Scientist: The target is FI09246p from Diptera, possibly a single domain of it: MVVEENCSMHHLERELDLELEIDMAMECAPIGRTIKSALLRAQSEARVIVGLSAAINVLSKSPEGSLFCLMAQPKDGDSATHMHEVLLEAFCYENDIYVIKVDDATKLSRILGQDSVESCCLVQKVWADAPEEQLTKAENQLVDYCEAHWDAPQQPIVQLPAV

The starting nanobody, numbered sequentially along its chain, is: QVQLVESGGGLVQAGGSLRLSCAASGFTLSDVLTHWYRQAPGKEREWVAAIRPDDDDTHYADSVKGRFTISRDNAKNTVYLQMNSLKPEDTAVYYCNVRLNSSSGTAETYWGQGTQVTVSA

Co-folded model of the target and the binder:
């Protein structure tokens, strides 16, 4: 990686460098910000189902219309939520719905504009069987993220932005 | 109050054309994702086309791609489905459909009453 020497000797730190930093920051944005972007776009199109019970109901009727299921870790001692999330996760894997685990239900709820704390939401496709080329840029990034971790022995937990 | 009213259906011979309309009241169509669905007798309802609110991007089922065009007239708060080169298998009741966010932020679905399209051989 001798490239750093050359960059430090050139006239690259001008206004072009600022634009490169902005572009790289956008390209290297933490996956948590990508989740927020995807959720806000889907919500603007009324494609987000909020809540564990609502997600289970939708999936029992028409699983093929769903793209992502976001799950925050249940609180200790909340066995009912834990059980439902375990079952929902298994159902999603069987139906090729990507599961994304997130760190905090309060952050998730805040992104979705919810007064109550919700631990789960479902992001739906524009239509059932929508191909990947019809996904938004943020949604494609999330698909790539999920596929990069598909074979991992443990699912990573994504840190959502606080704001 | 949210309402969707479809019109423009009828009987047409194969190869012909029809234009369906979906007039909306109680909300602004340009702010929402709008779909056309259809249901043939004895079959499940199937998706036909969609128009997105942000960039007005349009999407079509493979069975209608190249023959049907979805569009929106914001001044009339109306979405259209232009159907060309109609085939007998396009015979169905056609429904428009929108999703709106409730005050809780979760999506809720609204359907129109439907309009019958019959394509004779």
């Amino acid at each position: 990686m001798v490239v750093e020497e050359n960059c430090s000797m050139h006239h690259l730190e001008r206004e072009l460098d600022l634009e490169l930093e902005i572009d790289m920051a956008m390209e290297c944005a933490p996956i948590g910000r990508t989740i927020k972007s995807a959720l806000l776009r889907a919500q603007s199109e009324a494609r987000v189902i909020v809540g564990l019970s609502a997600a289970i109901n939708v999936l029992s009727k028409s699983p093929e219309g769903s793209l992502f299921c976001l799950m925050a870790q249940p609180k200790d001692g909340d066995s009912a939520t834990h059980m439902h999330e375990v079952l929902l996760e298994a159902f999603c894997y069987e139906n090729d719905i990507y599961v994304i685990k997130v760190d905090d239900a309060t952050k998730l709820s805040r992104i979705l504009g919810q007064d109550s704390v919700e631990s789960c939401c479902l992001v739906q496709k524009v239509w059932a069987d929508a191909p990947e080329e019809q996904l938004t840029k943020a949604e494609n990034q999330l698909v790539d993220y999920c596929e990069a971790h598909w074979d991992a022995p443990q699912q990573p937990i994504v840190q959502l932005p606080a704001v | 109050q949210v309402q969707l009213v479809e019109s423009g259906g009828g009987l047409v011979q194969a190869g012909g054309s029809l234009r369906l309309s979906c007039a909306a009241s109680g909300f602004t169509l340009s702010d929402v994702l709008t779909h056309w669905y259809r249901q043939a007798p004895g079959k499940e309802r199937e998706w036909v086309a969609a128009i997105r609110p942000d960039d007005d991007d349009t999407h079509y089922a493979d069975s209608v791609k190249g023959r049907f065009t979805i569009s929106r007239d914001n001044a009339k708060n109306t979405v259209y489905l232009q159907m060309n080169s109609l085939k007998p298998e396009d015979t169905a009741v056609y429904y428009c459909n929108v999703r709106l966010n409730s005050s809780s932020g979760t999506a809720e679905t609204y359907w129109g009453q439907g309009t019958q399209v019959t394509v004779s051989a």

Where does it sit?

Colleague: Across the target's Gln43 to Val50 and Gln124 to Ala128 stretches, near Gln114 and Gln134. All structures and binding outcomes here are predictions, with no experiments behind them.

Scientist: Would I regret ordering Asn101Arg, in CDR3?

Colleague: Probably; predicted binding gets worse. Asparagine hydrogen-bonds to the target's Gln43 backbone. Arginine still touches that residue and Ala46 but loses the bond, suggesting a shorter polar group fits better. We keep asparagine.

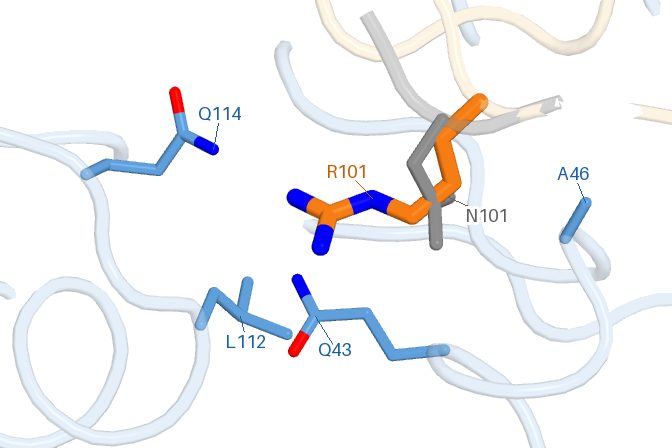
Asn101Arg near target Gln43 and Ala46, with the old side chain gray, the new one orange and target residues blue. The close-ups each come from a single predicted structure, whose polar contacts are dashed; some don't hold up in repeat predictions, and the text doesn't count them.

Scientist: Is Asp31Glu, in CDR1, expected to enhance or reduce affinity?

Colleague: Neither. Both acids only graze the target's Ser44, so the extra length seems to offer little. Aspartate stays.

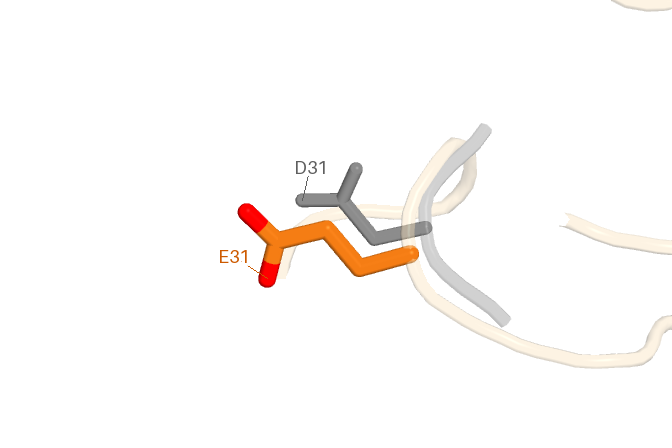
Asp31Glu, with no target residue close enough to draw.

Scientist: Will Leu33Arg, also in CDR1, engage the target more strongly?

Colleague: No, far less strongly, by prediction. Leucine rests against the target's Glu45, Arg47 and Val126, whereas the mutant has no reliable pose. A long cation may fit poorly beside that arginine and valine, despite the nearby acid. Leucine stays.

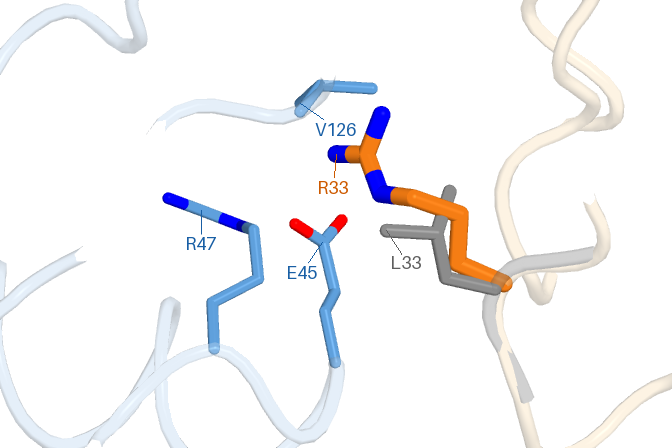
Leu33Arg overlaid on the parent's pose, near target Glu45, Arg47 and Val126.

Scientist: What's the predicted effect of Ala107Asn, in CDR3?

Colleague: Positive. Alanine touches the target's Ala46 and pairs backbones with Val48. Asparagine drops that pairing in this model, but keeps the Ala46 contact and hydrogen-bonds to its backbone, which plausibly suits an amide. This becomes the parent sequence.

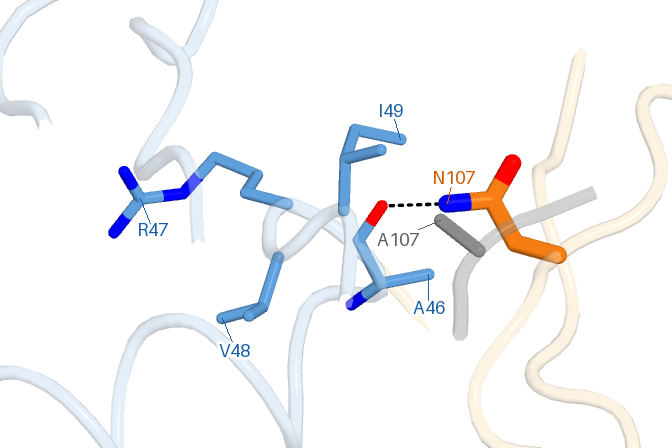
Ala107Asn beside target Ala46 through Ile49.

Scientist: On that parent, would I regret Leu33Arg?

Colleague: Probably; predicted binding is again far worse. Leucine's packing on target Glu45, Arg47 and Val126 gives way to no dependable pose, so we retain leucine.

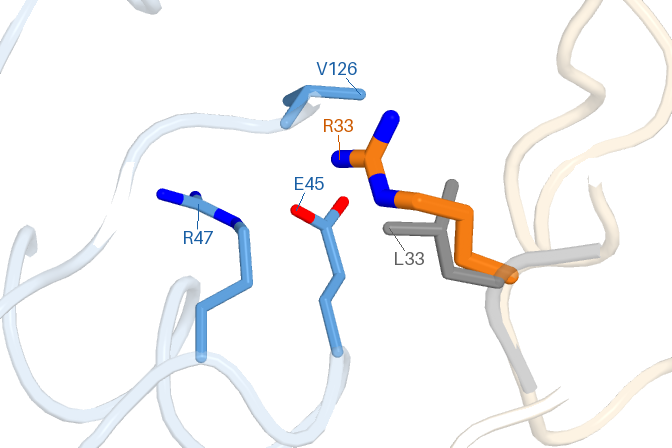
Leu33Arg overlaid on the Asn107 parent's pose, near target Glu45, Arg47 and Val126.

Scientist: Are Ala50Thr in CDR2 and Ser104Glu in CDR3, together, expected to enhance or reduce affinity?

Colleague: To enhance it. Alanine only brushes the target's Val126, while the larger threonine packs against Trp127. Position 104 has no lasting contact either way. The binder's Arg99 also gains a bond to the target's Val126 backbone, and its Thr106 reaches target Ile49. Neither change is tested alone, so the credit is unassigned, and both join the parent sequence.

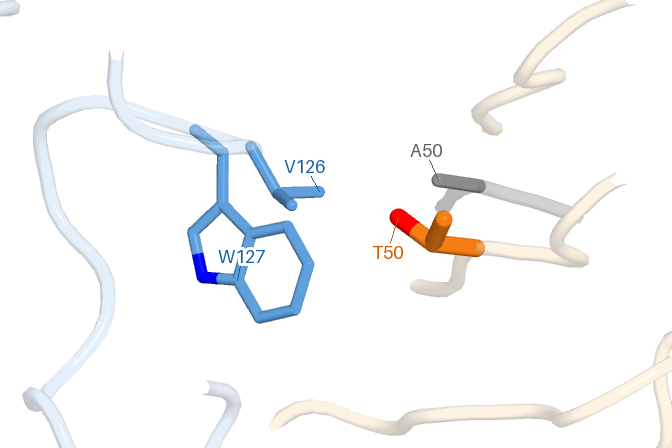
Ala50Thr beside target Val126 and Trp127.

Scientist: Will Arg52Ser, in CDR2, strengthen engagement?

Colleague: No, the prediction is weaker binding. Arginine forms a salt bridge with the target's Glu45, though close to the like charges of Arg41 and Arg47. Serine hardly reaches that glutamate, and the binder's Asp55 loses its bridge to target Arg41. Removing the repulsion apparently doesn't cover those losses, so arginine stays.

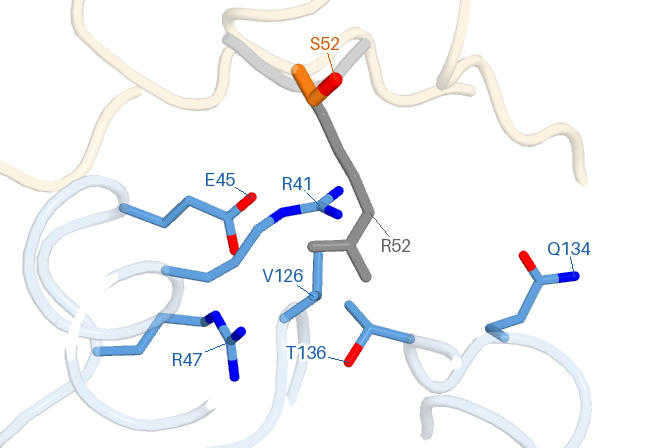
Arg52Ser near target Arg41, Glu45 and Arg47.

Scientist: And the predicted effect of Arg52Tyr?

Colleague: Positive. The same salt bridges go, but tyrosine hydrogen-bonds to the target's Gln134. The binder's framework Tyr37 gains packing and a hydrogen bond at target Ala128, and its Gly105 backbone bonds to target Gln114. I infer that the site favors reach without positive charge. Tyr52 enters the parent sequence.

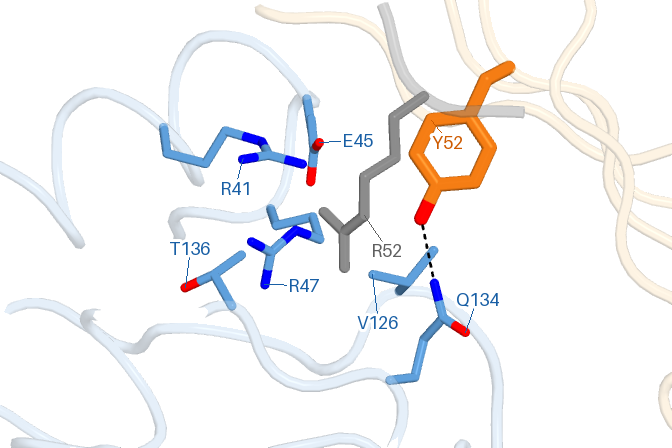
Arg52Tyr near target Arg41, Glu45, Arg47 and Gln134.

Scientist: Would I regret ordering Tyr52Asn?

Colleague: Probably; modelled binding falls sharply. Asparagine only skims the target's Arg41, and the contacts with target Gln134, Ala128 and Gln114 vanish, despite a new backbone bond to Val50. It is neutral and polar but seemingly too short. Tyrosine stays.

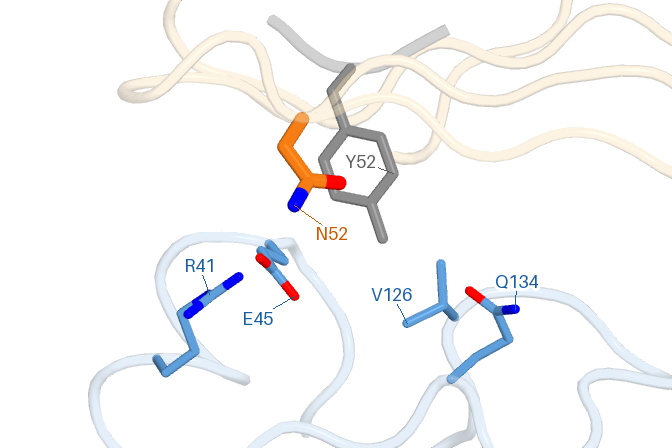
Tyr52Asn near target Arg41, Glu45 and Gln134.

Scientist: Is Tyr52Asp expected to raise or lower affinity?

Colleague: To lower it greatly. Where tyrosine bonds to the target's Gln134, aspartate leaves no trustworthy pose. It is also short, and might repel target Glu45. We keep tyrosine.

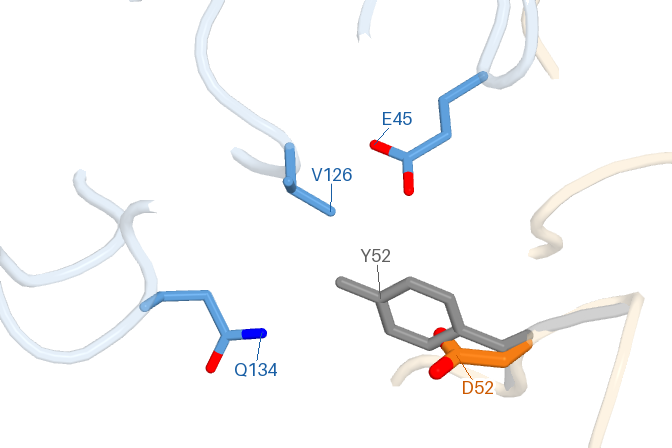
Tyr52Asp overlaid on the parent's pose, near target Glu45, Val126 and Gln134.

Scientist: Will His59Asn in CDR2, with Asn107Asp, engage the target more strongly?

Colleague: No, much less strongly in the prediction, with no convincing pose. In the parent, histidine lies against the target's Trp127, and Asn107 bonds to target Gln124 and the Ala46 and Val48 backbones. One change removes a ring and the other a side-chain hydrogen-bond donor. Either could be responsible, and neither is kept.

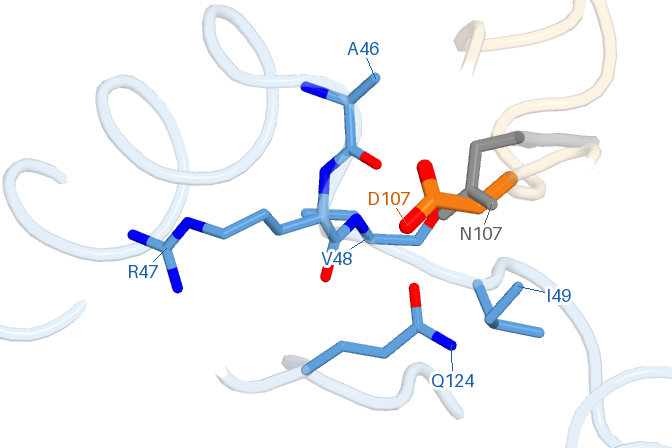
Asn107Asp overlaid on the parent's pose, near target Ala46, Val48 and Gln124.

Scientist: What's the predicted effect of Leu33Ile?

Colleague: Neutral. Leucine now packs only on the target's Glu45, and isoleucine adds Val126. The extra contact brings no clear gain, so similar hydrophobic side chains appear interchangeable here. Leucine remains.

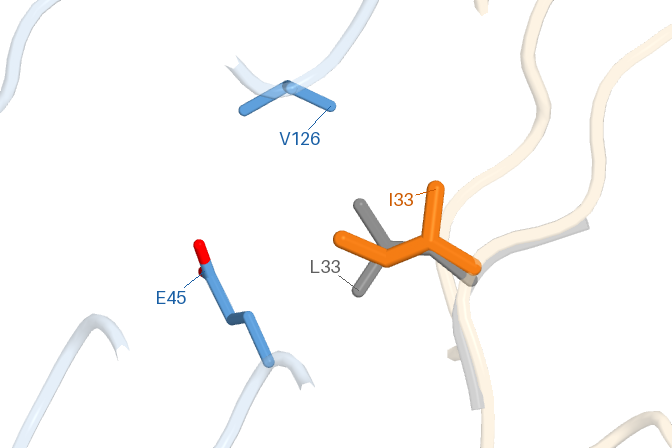
Leu33Ile beside target Glu45 and Val126.

Scientist: Is His35Ser, in CDR1, something I'd regret?

Colleague: Probably; predicted binding is far worse. Histidine's ring sits on the target's Val126, while the serine mutant has no settled pose, perhaps because it leaves a gap there. Histidine stays.

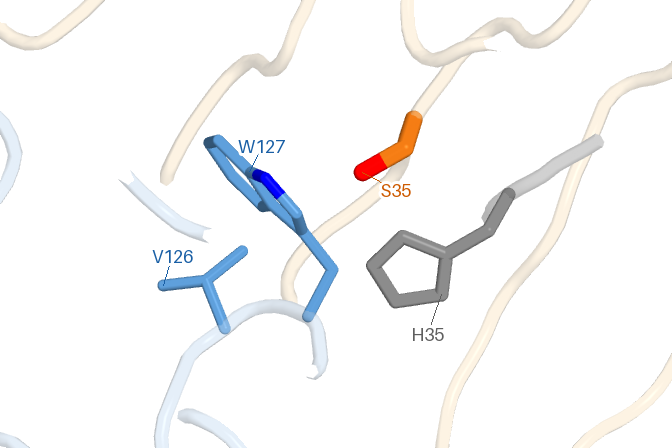
His35Ser overlaid on the parent's pose, near target Val126 and Trp127.

Scientist: Is Thr106Ser, in CDR3, expected to enhance or reduce affinity?

Colleague: Neither. Both residues touch the target's Ile49 and bond to its Val50 backbone. Serine gives up packing on that valine, and the binder's Gly105 loses its bond to target Gln114, so those contacts look dispensable. The parent keeps threonine.

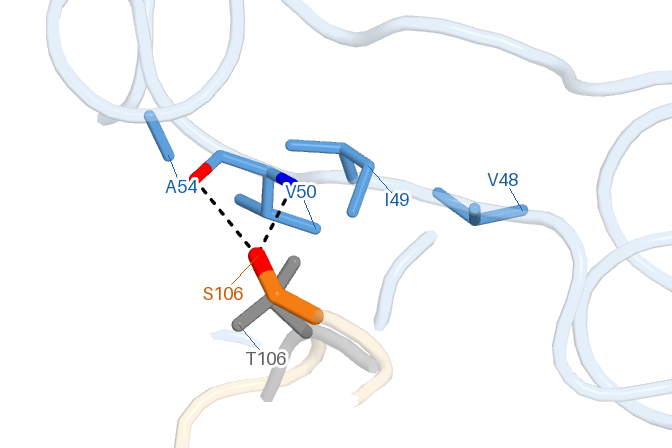
Thr106Ser beside target Val48, Ile49 and Val50.

Scientist: Will Gly105Glu with Thr106Tyr strengthen engagement?

Colleague: No, modelled binding is far weaker. Glycine's bond to the target's Gln114 is gone, and the new glutamate sits near the like charge of target Glu118. Tyrosine packs on target Ala54, abandoning threonine's hold on Ile49 and Val50. Contacts with target Ala128 and Gln124 are lost too. Charge, bulk or both may displace the loop, and neither change is kept.

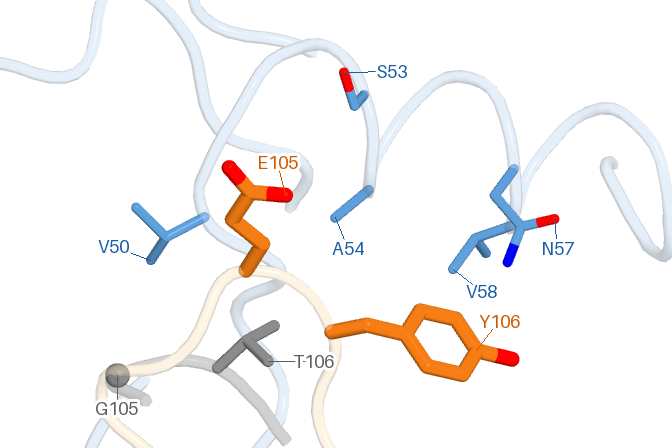
Thr106Tyr with Gly105Glu near target Val50 and Ala54, with the old binder overlaid on the new pose.

Scientist: What's predicted for Thr50Ile with Arg99Asp, in CDR2 and CDR3?

Colleague: Negative, strongly so, with no credible pose. In the parent, threonine contacts the target's Trp127, and arginine bonds to target Gln124 and the Lys125 and Val126 backbones. Aspartate lacks arginine's reach and donors, but isoleucine's bulk could also matter. Both are dropped.

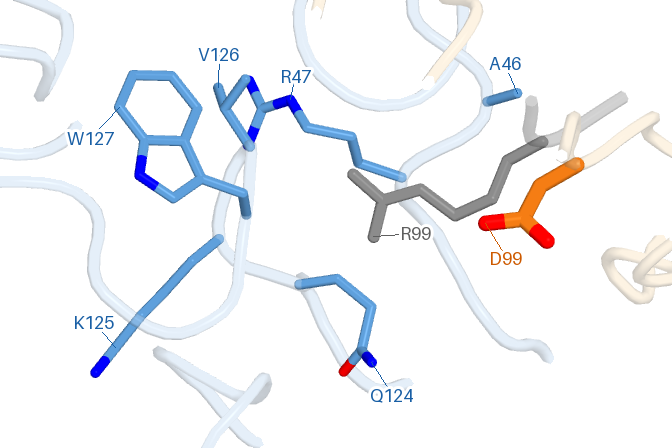
Arg99Asp overlaid on the parent's pose, near target Gln124, Lys125 and Val126.

Scientist: Which design comes out best?

Colleague: The one carrying Ala50Thr, Arg52Tyr, Ser104Glu and Ala107Asn, predicted to bind far better than the start, with a confidently modelled interface: QVQLVESGGGLVQAGGSLRLSCAASGFTLSDVLTHWYRQAPGKEREWVATIYPDDDDTHYADSVKGRFTISRDNAKNTVYLQMNSLKPEDTAVYYCNVRLNSSEGTNETYWGQGTQVTVSA

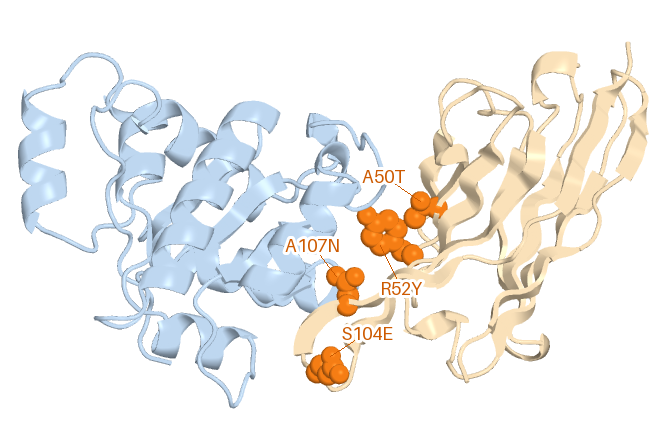
The final complex, with the target pale blue, the binder pale orange and changed side chains as orange spheres.

Scientist: So what does this target want?

Colleague: The predictions favor hydrogen bonds from CDR3 to the target's backbone: Asn101 to Gln43, Asn107 to Ala46 and Val48, a small hydroxyl residue at 106 to Val50, and Arg99 to Lys125 and Val126. They also favor covering target Val126 and Trp127 with the binder's His35, Trp47, Thr50 and His59, alongside leucine or isoleucine at 33 and a long, neutral tyrosine at 52 reaching target Gln134.

They disfavor arginine at binder positions 33 and 101, serine at 35 and short side chains at 52. Acids at 99, 105 and 107, and tyrosine at 106, are suspect too, though each appears only alongside another change.